# A nanobody against a YybH family protein

The binder covers a surface of short helices and neighboring strands on a YybH family protein from Micrococcales, where small and hydrophobic side chains lie among charged ones. It is a 118-residue nanobody with binding loops CDR1, CDR2 and CDR3. All structures and binding effects here come from computation, and none has been measured.

Target sequence, possibly a single domain: MASRQRRREIKEHTPAARALADLIGATNTHDFDMVSPLLAPDVVYHFTDETVRGRAAAREYFERTWHTVRDEEYGIEDVEWLVSSEATAVASYRFVWRGIIDGLPRSGSGRATNVFVRAAENRWLLAHEHLSPEPGAT

Starting nanobody: EVQLVESGGGLVQPGGSLRLSCAASDYTSSISLTGWYRQAPGKGREFVAAILSTGYTRYADSVKGRFTISRDNSKNTVYLQMNSLRAEDTAVYYCAAFGSTVDGPGYWGQGTQVTVSS

Here is the predicted structure of the unmutated complex.
Amino acid sequence: MASRQRRREIKEHTPAARALADLIGATNTHDFDMVSPLLAPDVVYHFTDETVRGRAAAREYFERTWHTVRDEEYGIEDVEWLVSSEATAVASYRFVWRGIIDGLPRSGSGRATNVFVRAAENRWLLAHEHLSPEPGAT
Amino acid sequence: EVQLVESGGGLVQPGGSLRLSCAASDYTSSISLTGWYRQAPGKGREFVAAILSTGYTRYADSVKGRFTISRDNSKNTVYLQMNSLRAEDTAVYYCAAFGSTVDGPGYWGQGTQVTVSS
Repeated sequence: MASRQRRREIKEHTPAARALADLIGATNTHDFDMVSPLLAPDVVYHFTDETVRGRAAAREYFERTWHTVRDEEYGIEDVEWLVSSEATAVASYRFVWRGIIDGLPRSGSGRATNVFVRAAENRWLLAHEHLSPEPGAT
Repeated sequence: EVQLVESGGGLVQPGGSLRLSCAASDYTSSISLTGWYRQAPGKGREFVAAILSTGYTRYADSVKGRFTISRDNSKNTVYLQMNSLRAEDTAVYYCAAFGSTVDGPGYWGQGTQVTVSS
């Protein structure tokens, strides 16, 4: 208990924590040119419905999603940093979203794990994201 | 509620310079990315420049080498230095900020007019 809470408190201002926040903010621009520089070139996404590899496949997935989910707003909460080193950081969090699908308001949530790596010029890039549904969801 | 206030617009001759400012209100703890967009008469809004919380910057191709975005975290202010201005840079310039929570969509300022004409 104290260890998990301490990890959350200590890590909120790290370069990786800033990279995670920037990634979510960039996602909310609905412009993949804002997202792309935050991803490792060989990024791997395990979305709940599809696995994509590399920036090109990620672009196709994000742009399809933004087309399907109009005015999408995406957010994170309950961020816990599981690993924080000079080269690698791993976060676990709850994601939430809302938007309009086929003219109707929709929303959802789930769990995410992100792996960030430090690259050249001290840039922190997303190397991997794994999503899973809320516990007990069908 | 986050409020963004742009300033620094005006009338300038081609080749001239302007510096735009975007100041954020006290309710800004969730803001991670700030950018500038512009809208010319009869056109859609277009991306100009952005700065991430990490300091990484991105520019539209049409302004690379002429515009520089920067941030002063002590003042909660983002700047757009615009040099070598051209007639096609004439637009209303909007500051936008994007957060990492679902509490709010992106935030937009009221806009500041930039007019480049002889």

Numbering runs sequentially along each chain and follows no antibody scheme. Each round makes a swap in the baseline, the best design so far, and is compared with it.

## CDR1 and CDR3 along the helix

Round 1. Ser32 in CDR1 rests on target Ala21 and Asp22 and hydrogen-bonds to the Ala21 backbone. What does p.Ser32Leu do?

Result: The swap is predicted to destabilize the complex severely and is dropped. No reliable binding arrangement emerges. Leucine cannot supply serine's hydroxyl bond and is probably too bulky so near the helix.

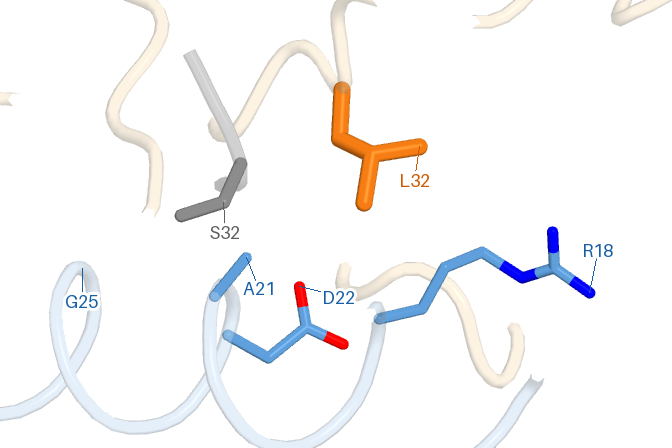
The p.Ser32Leu site, with the old side chain gray, the new one orange, and target Arg18, Ala21, Asp22 and Gly25 blue. Each close-up shows one of several predicted models, with close polar atoms joined by dashes; only those that persist from model to model count as bonds in the text.

Round 2. The backbone of Gly99 in CDR3 hydrogen-bonds to target Asn28. How does p.Gly99Leu fare?

Result: It is predicted to be tolerated, without a gain, so glycine stays. Leucine only grazes target Ile24, Gly25 and Asn28. The hydrogen bond disappears, as does binder Val102's packing against target Arg98, suggesting that neither is essential.

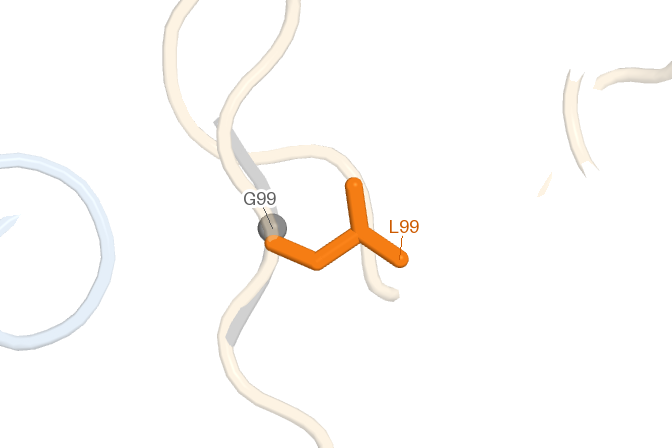
The p.Gly99Leu site, with no target residue near enough to draw.

Round 3. Phe98 in CDR3 lies across target Gly25, Asn28 and Thr29. What follows from p.Phe98Gln?

Result: A predicted loss leaves the baseline unchanged. Glutamine touches only Gly25, and binder Ser32, Gly99 and Ser100 lose hydrogen bonds to the target. The broad ring probably covers this shallow helical patch and steadies nearby contacts better than a flexible polar chain can.

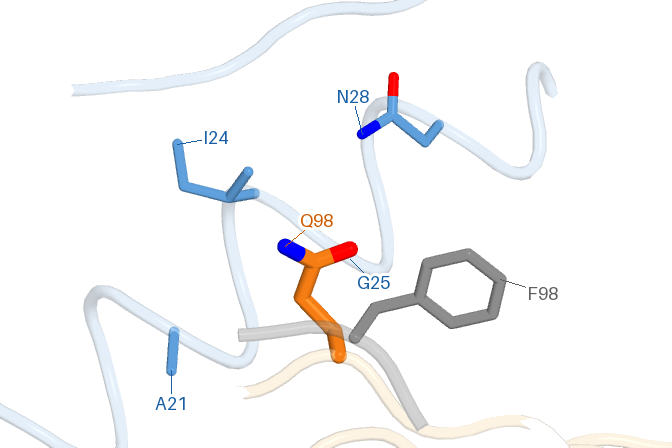
The p.Phe98Gln site near target Ala21, Ile24, Gly25 and Asn28, with the old binder overlaid on the new pose.

Round 4. Binder Ser32 still touches target Ala21 and Asp22. What about p.Ser32Asp?

Result: This is predicted to be highly damaging and is discarded. The model finds no dependable pose. Aspartate cannot donate a hydrogen bond to the Ala21 backbone, and Asp22 may repel it. Together with leucine, it suggests a need for a small hydrogen-bond donor.

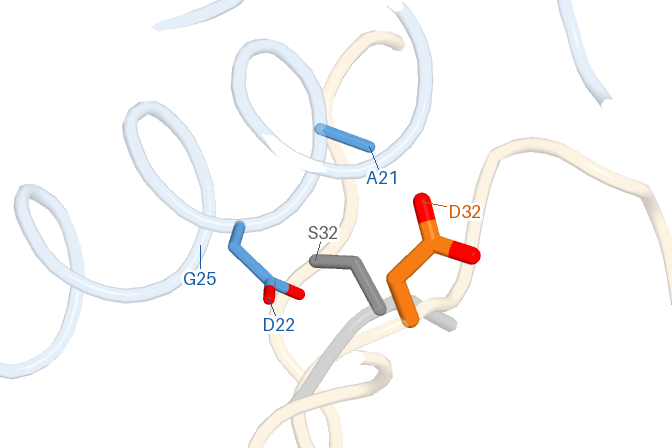
The p.Ser32Asp site beside target Ala21, Asp22 and Gly25.

## The CDR2 side and the strand edge

Round 5. Thr54 in CDR2 makes only glancing contact with target Asp22. What is the effect of p.Thr54Ser?

Result: The swap is predicted to improve binding and enters the baseline. Ser54 hydrogen-bonds to Asp22 through both backbone and side chain. Removing threonine's methyl group may let these donors settle against the carboxylate.

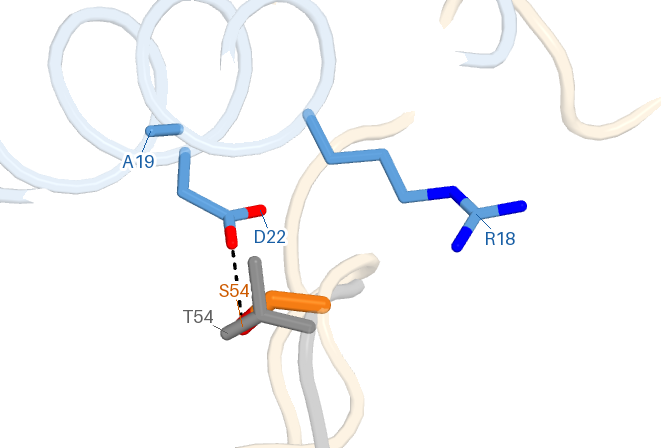
The p.Thr54Ser site with target Arg18, Ala19 and Asp22.

Round 6. Arg58 in CDR2 lies against target Asp33 and Met34, forming a salt bridge with Asp33 and a hydrogen bond to its backbone. Where does p.Arg58Val lead?

Result: It is predicted to impair binding, so arginine stays. Valine retains only the Met34 contact. It presumably lacks both the reach and the positive charge to engage the aspartate.

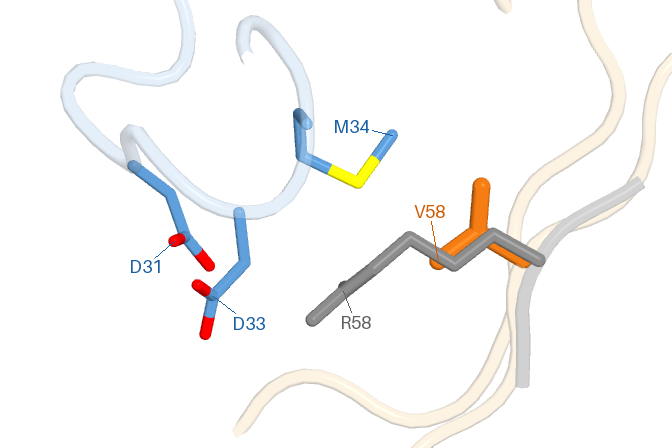
The p.Arg58Val site facing target Asp31, Asp33 and Met34.

Round 7. Ser100 in CDR3 touches target Ile24 and shares a backbone-to-backbone hydrogen bond with target Ile76, in a strand. How does p.Ser100Gly compare?

Result: The complex is predicted to be destabilized, and serine remains. Glycine keeps the Ile76 bond but loses Ile24. The side chain's packing therefore seems to matter, though glycine may also loosen the loop.

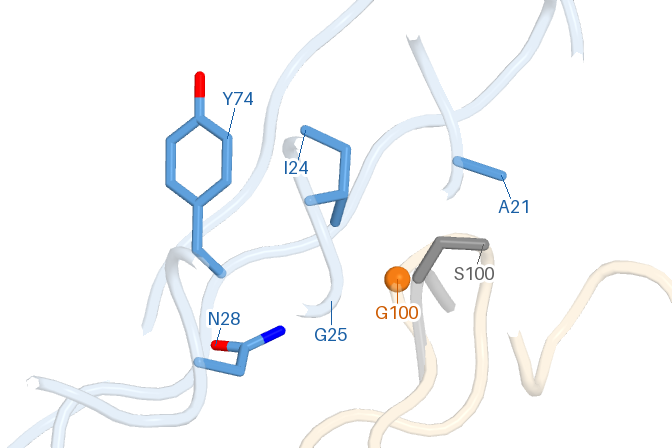
The p.Ser100Gly site among target Ala21, Ile24, Gly25, Asn28 and Tyr74.

Round 8. Binder Ser54 hydrogen-bonds to target Asp22. What happens with p.Ser54His?

Result: The predicted loss is large, and the swap is set aside. Histidine leans on target Arg18 and gives up the Asp22 bonds, while binder Pro105 loses contact with target Asn28. The ring is probably too big for serine's place.

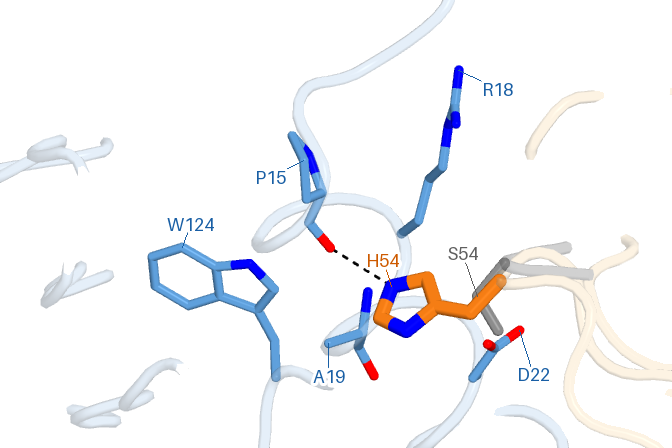
The p.Ser54His site with target Pro15, Arg18, Ala19, Asp22 and Trp124.

Round 9. Starting again from binder Ser54 and its bonds to target Asp22, what does p.Ser54Glu bring?

Result: It is predicted to impair binding severely, so Ser54 stays. Glutamate replaces the hydrogen bonds with a negative charge close to Asp22. The likely repulsion seems to outweigh added packing of binder Ser32 on Asp22 and binder Val102 on target Gly75.

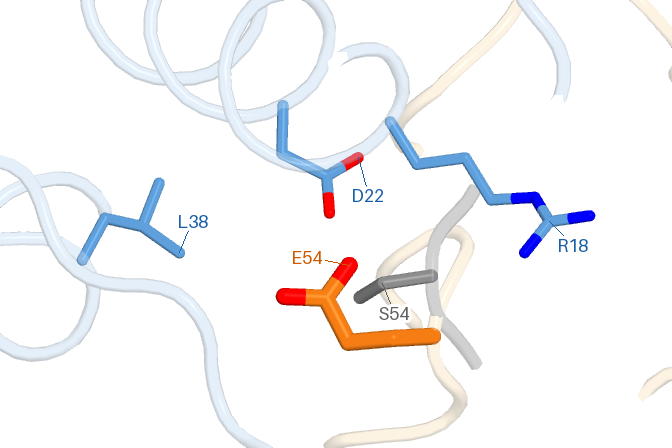
The p.Ser54Glu site near target Arg18, Asp22 and Leu38.

Round 10. Ser53 in CDR2 also hydrogen-bonds to target Asp22 through backbone and side chain. How does p.Ser53Tyr turn out?

Result: The swap is predicted to be damaging and is not kept. Tyrosine retains the backbone bond but trades the side-chain bond for packing and hydrogen bonding with target Arg18. Binder Ser32 gains contact with Asp22, while binder Phe47, Arg58 and Pro105 lose interactions with target Met34, the Asp33 backbone and Asn28, respectively. The ring may shift the whole nanobody.

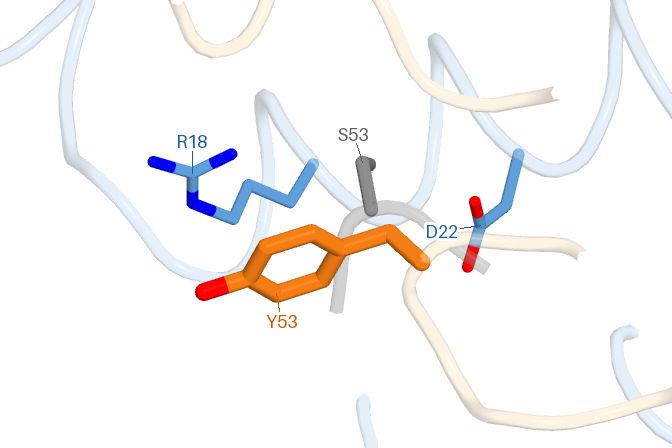
The p.Ser53Tyr site beside target Arg18 and Asp22.

## CDR1 and CDR3 across helices and strands

Round 11. Binder Gly99 has its backbone hydrogen bond to target Asn28. What does p.Gly99Lys do?

Result: There is a predicted loss, and glycine is retained. The Asn28 bond survives, and binder Val102 gains contact with target Gly75, so the contacts do not explain the outcome. Since leucine is tolerated in the model, size alone is an unlikely cause.

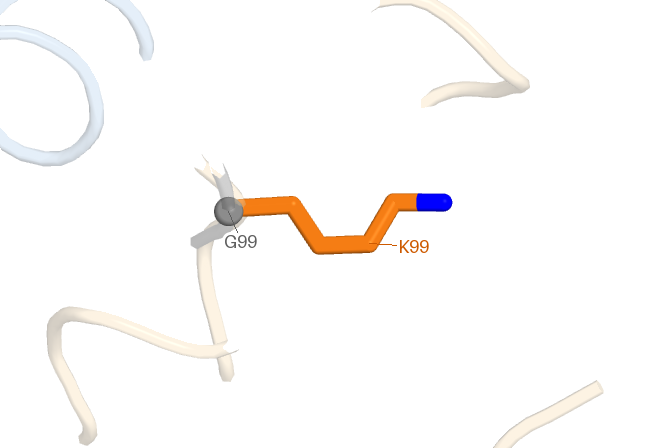
The p.Gly99Lys site, with no target residue within drawing range.

Round 12. In the current baseline, Leu33 in CDR1 rests against target Met34. What comes of p.Leu33Ile?

Result: The swap is predicted to stabilize the complex and is carried forward. Isoleucine keeps Met34 and also reaches target Gly25 and Ala26. Branching nearer the backbone probably fits the same hydrophobic bulk more snugly against these small helix residues.

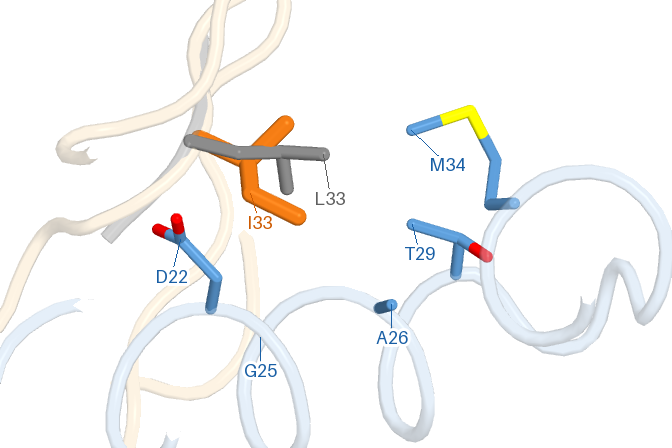
The p.Leu33Ile site with target Asp22, Gly25, Ala26, Thr29 and Met34.

Round 13. Val102 in CDR3 sits on the target's strands at Tyr74, Gly75, Val96 and Arg98, and its backbone hydrogen-bonds to Arg98. How does p.Val102Glu fare?

Result: A large predicted loss rules it out. Glutamate gives up these contacts and lies near the like-charged target Glu77. Binder Ser100 loses its bond to target Ile76, while binder Arg58 and Pro105 lose packing on target Asp33 and Asn28. Repulsion and lost hydrophobic contact probably unseat the loop.

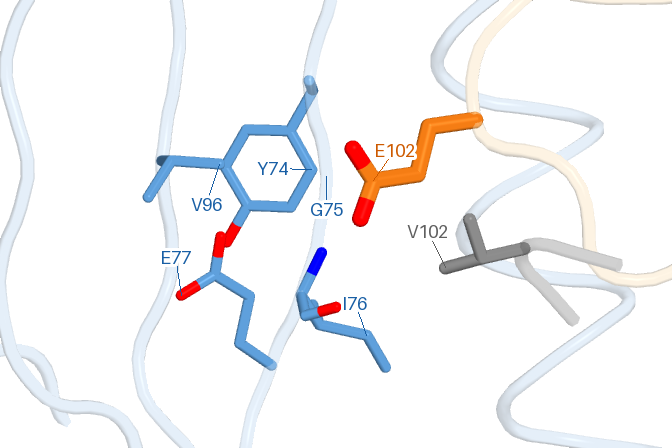
The p.Val102Glu site near target Tyr74, Gly75, Ile76, Glu77 and Val96, with the old binder superimposed on the new pose.

Round 14. Gly104 in CDR3 has no lasting contact with the target. What is the effect of p.Gly104Ser?

Result: Predicted binding is essentially unchanged, and the baseline stands. Serine also forms no persistent contact, which probably explains the neutral outcome.

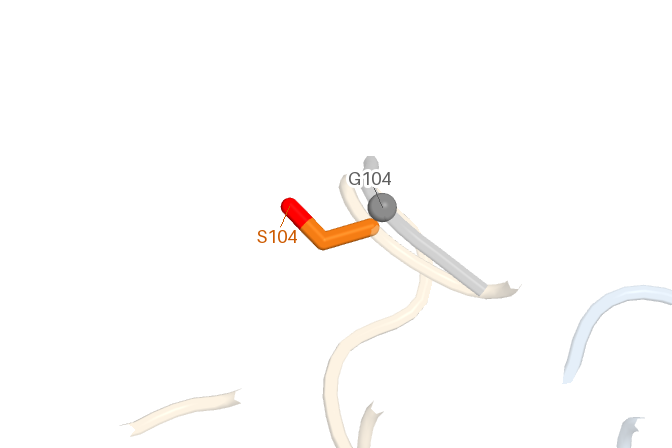
The p.Gly104Ser site, with no target residue close enough to show.

Round 15. Binder Ser100 touches target Ile24 and bonds to the backbone of target Ile76. What follows from p.Ser100Thr?

Result: This is predicted to be advantageous and joins the baseline. Threonine preserves both interactions and adds packing on target Ala21. Its methyl group likely fills space against the helix, consistent with the predicted loss when glycine removes the side chain.

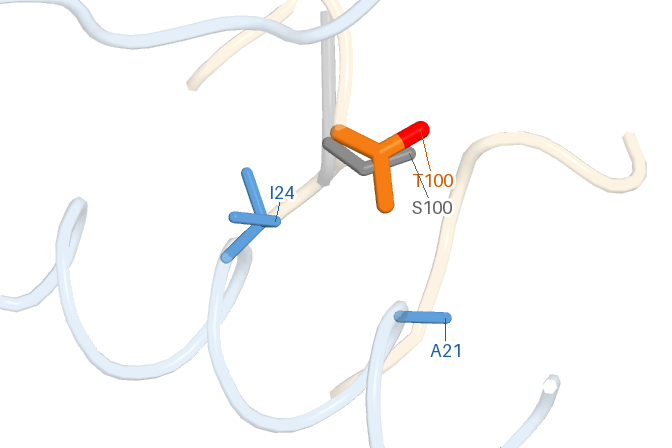
The p.Ser100Thr site against target Ala21 and Ile24.

Round 16. Ser29 in CDR1 makes no consistent target contact. How does p.Ser29Pro compare?

Result: The swap is predicted to be tolerated but offers no gain, so it is left out. Proline does not engage the target either, and the loop apparently accepts its rigidity.

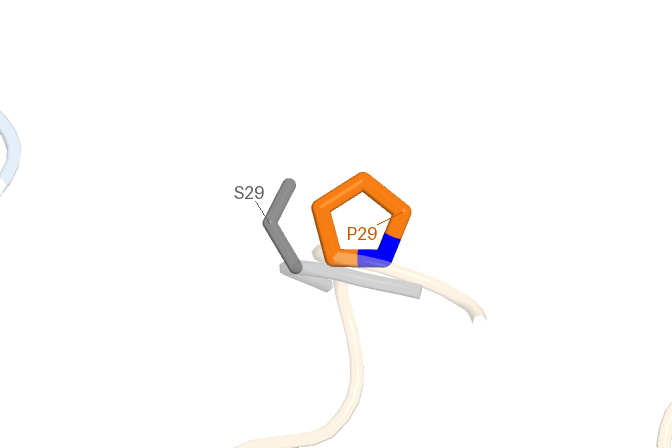
The p.Ser29Pro site, with no target residue near enough to appear.

## The whole interface

The best design carries p.Leu33Ile/p.Thr54Ser/p.Ser100Thr. Its interface is modelled with confidence, and it shows a large predicted gain over the starting nanobody.

Final nanobody: EVQLVESGGGLVQPGGSLRLSCAASDYTSSISITGWYRQAPGKGREFVAAILSSGYTRYADSVKGRFTISRDNSKNTVYLQMNSLRAEDTAVYYCAAFGTTVDGPGYWGQGTQVTVSS

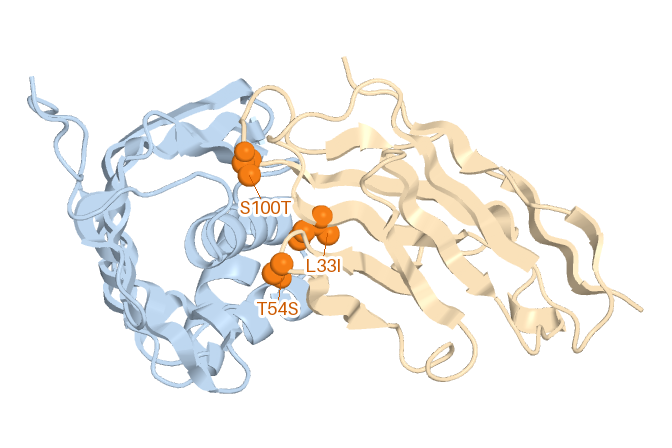
The final complex, with the target pale blue, the binder pale orange, and side chains that differ from the start as orange spheres.

## What this target wants

Around target Ala21 and Asp22, the predictions favor small hydrogen-bond donors: serine at binder positions 32, 53 and 54. They disfavor bulk at all three, and negative charge at 32 and 54.

On the helical surface, they favor close packing, with binder Ile33 against target Gly25, Ala26 and Met34, and the ring of binder Phe98 over target Gly25, Asn28 and Thr29. Binder position 58 suits a long, positive side chain, and in the final model its arginine forms salt bridges with target Asp31 and Asp33.

Toward the strands, the predictions favor threonine at binder position 100, which touches target Ala21 and Ile24 while its backbone bonds to Ile76. They favor a compact hydrophobic valine at 102, where an acid risks repulsion from target Glu77. Glycine at 100 and lysine at 99 are also disfavored, while the swaps tried at the noncontacting positions 29 and 104 make little predicted difference.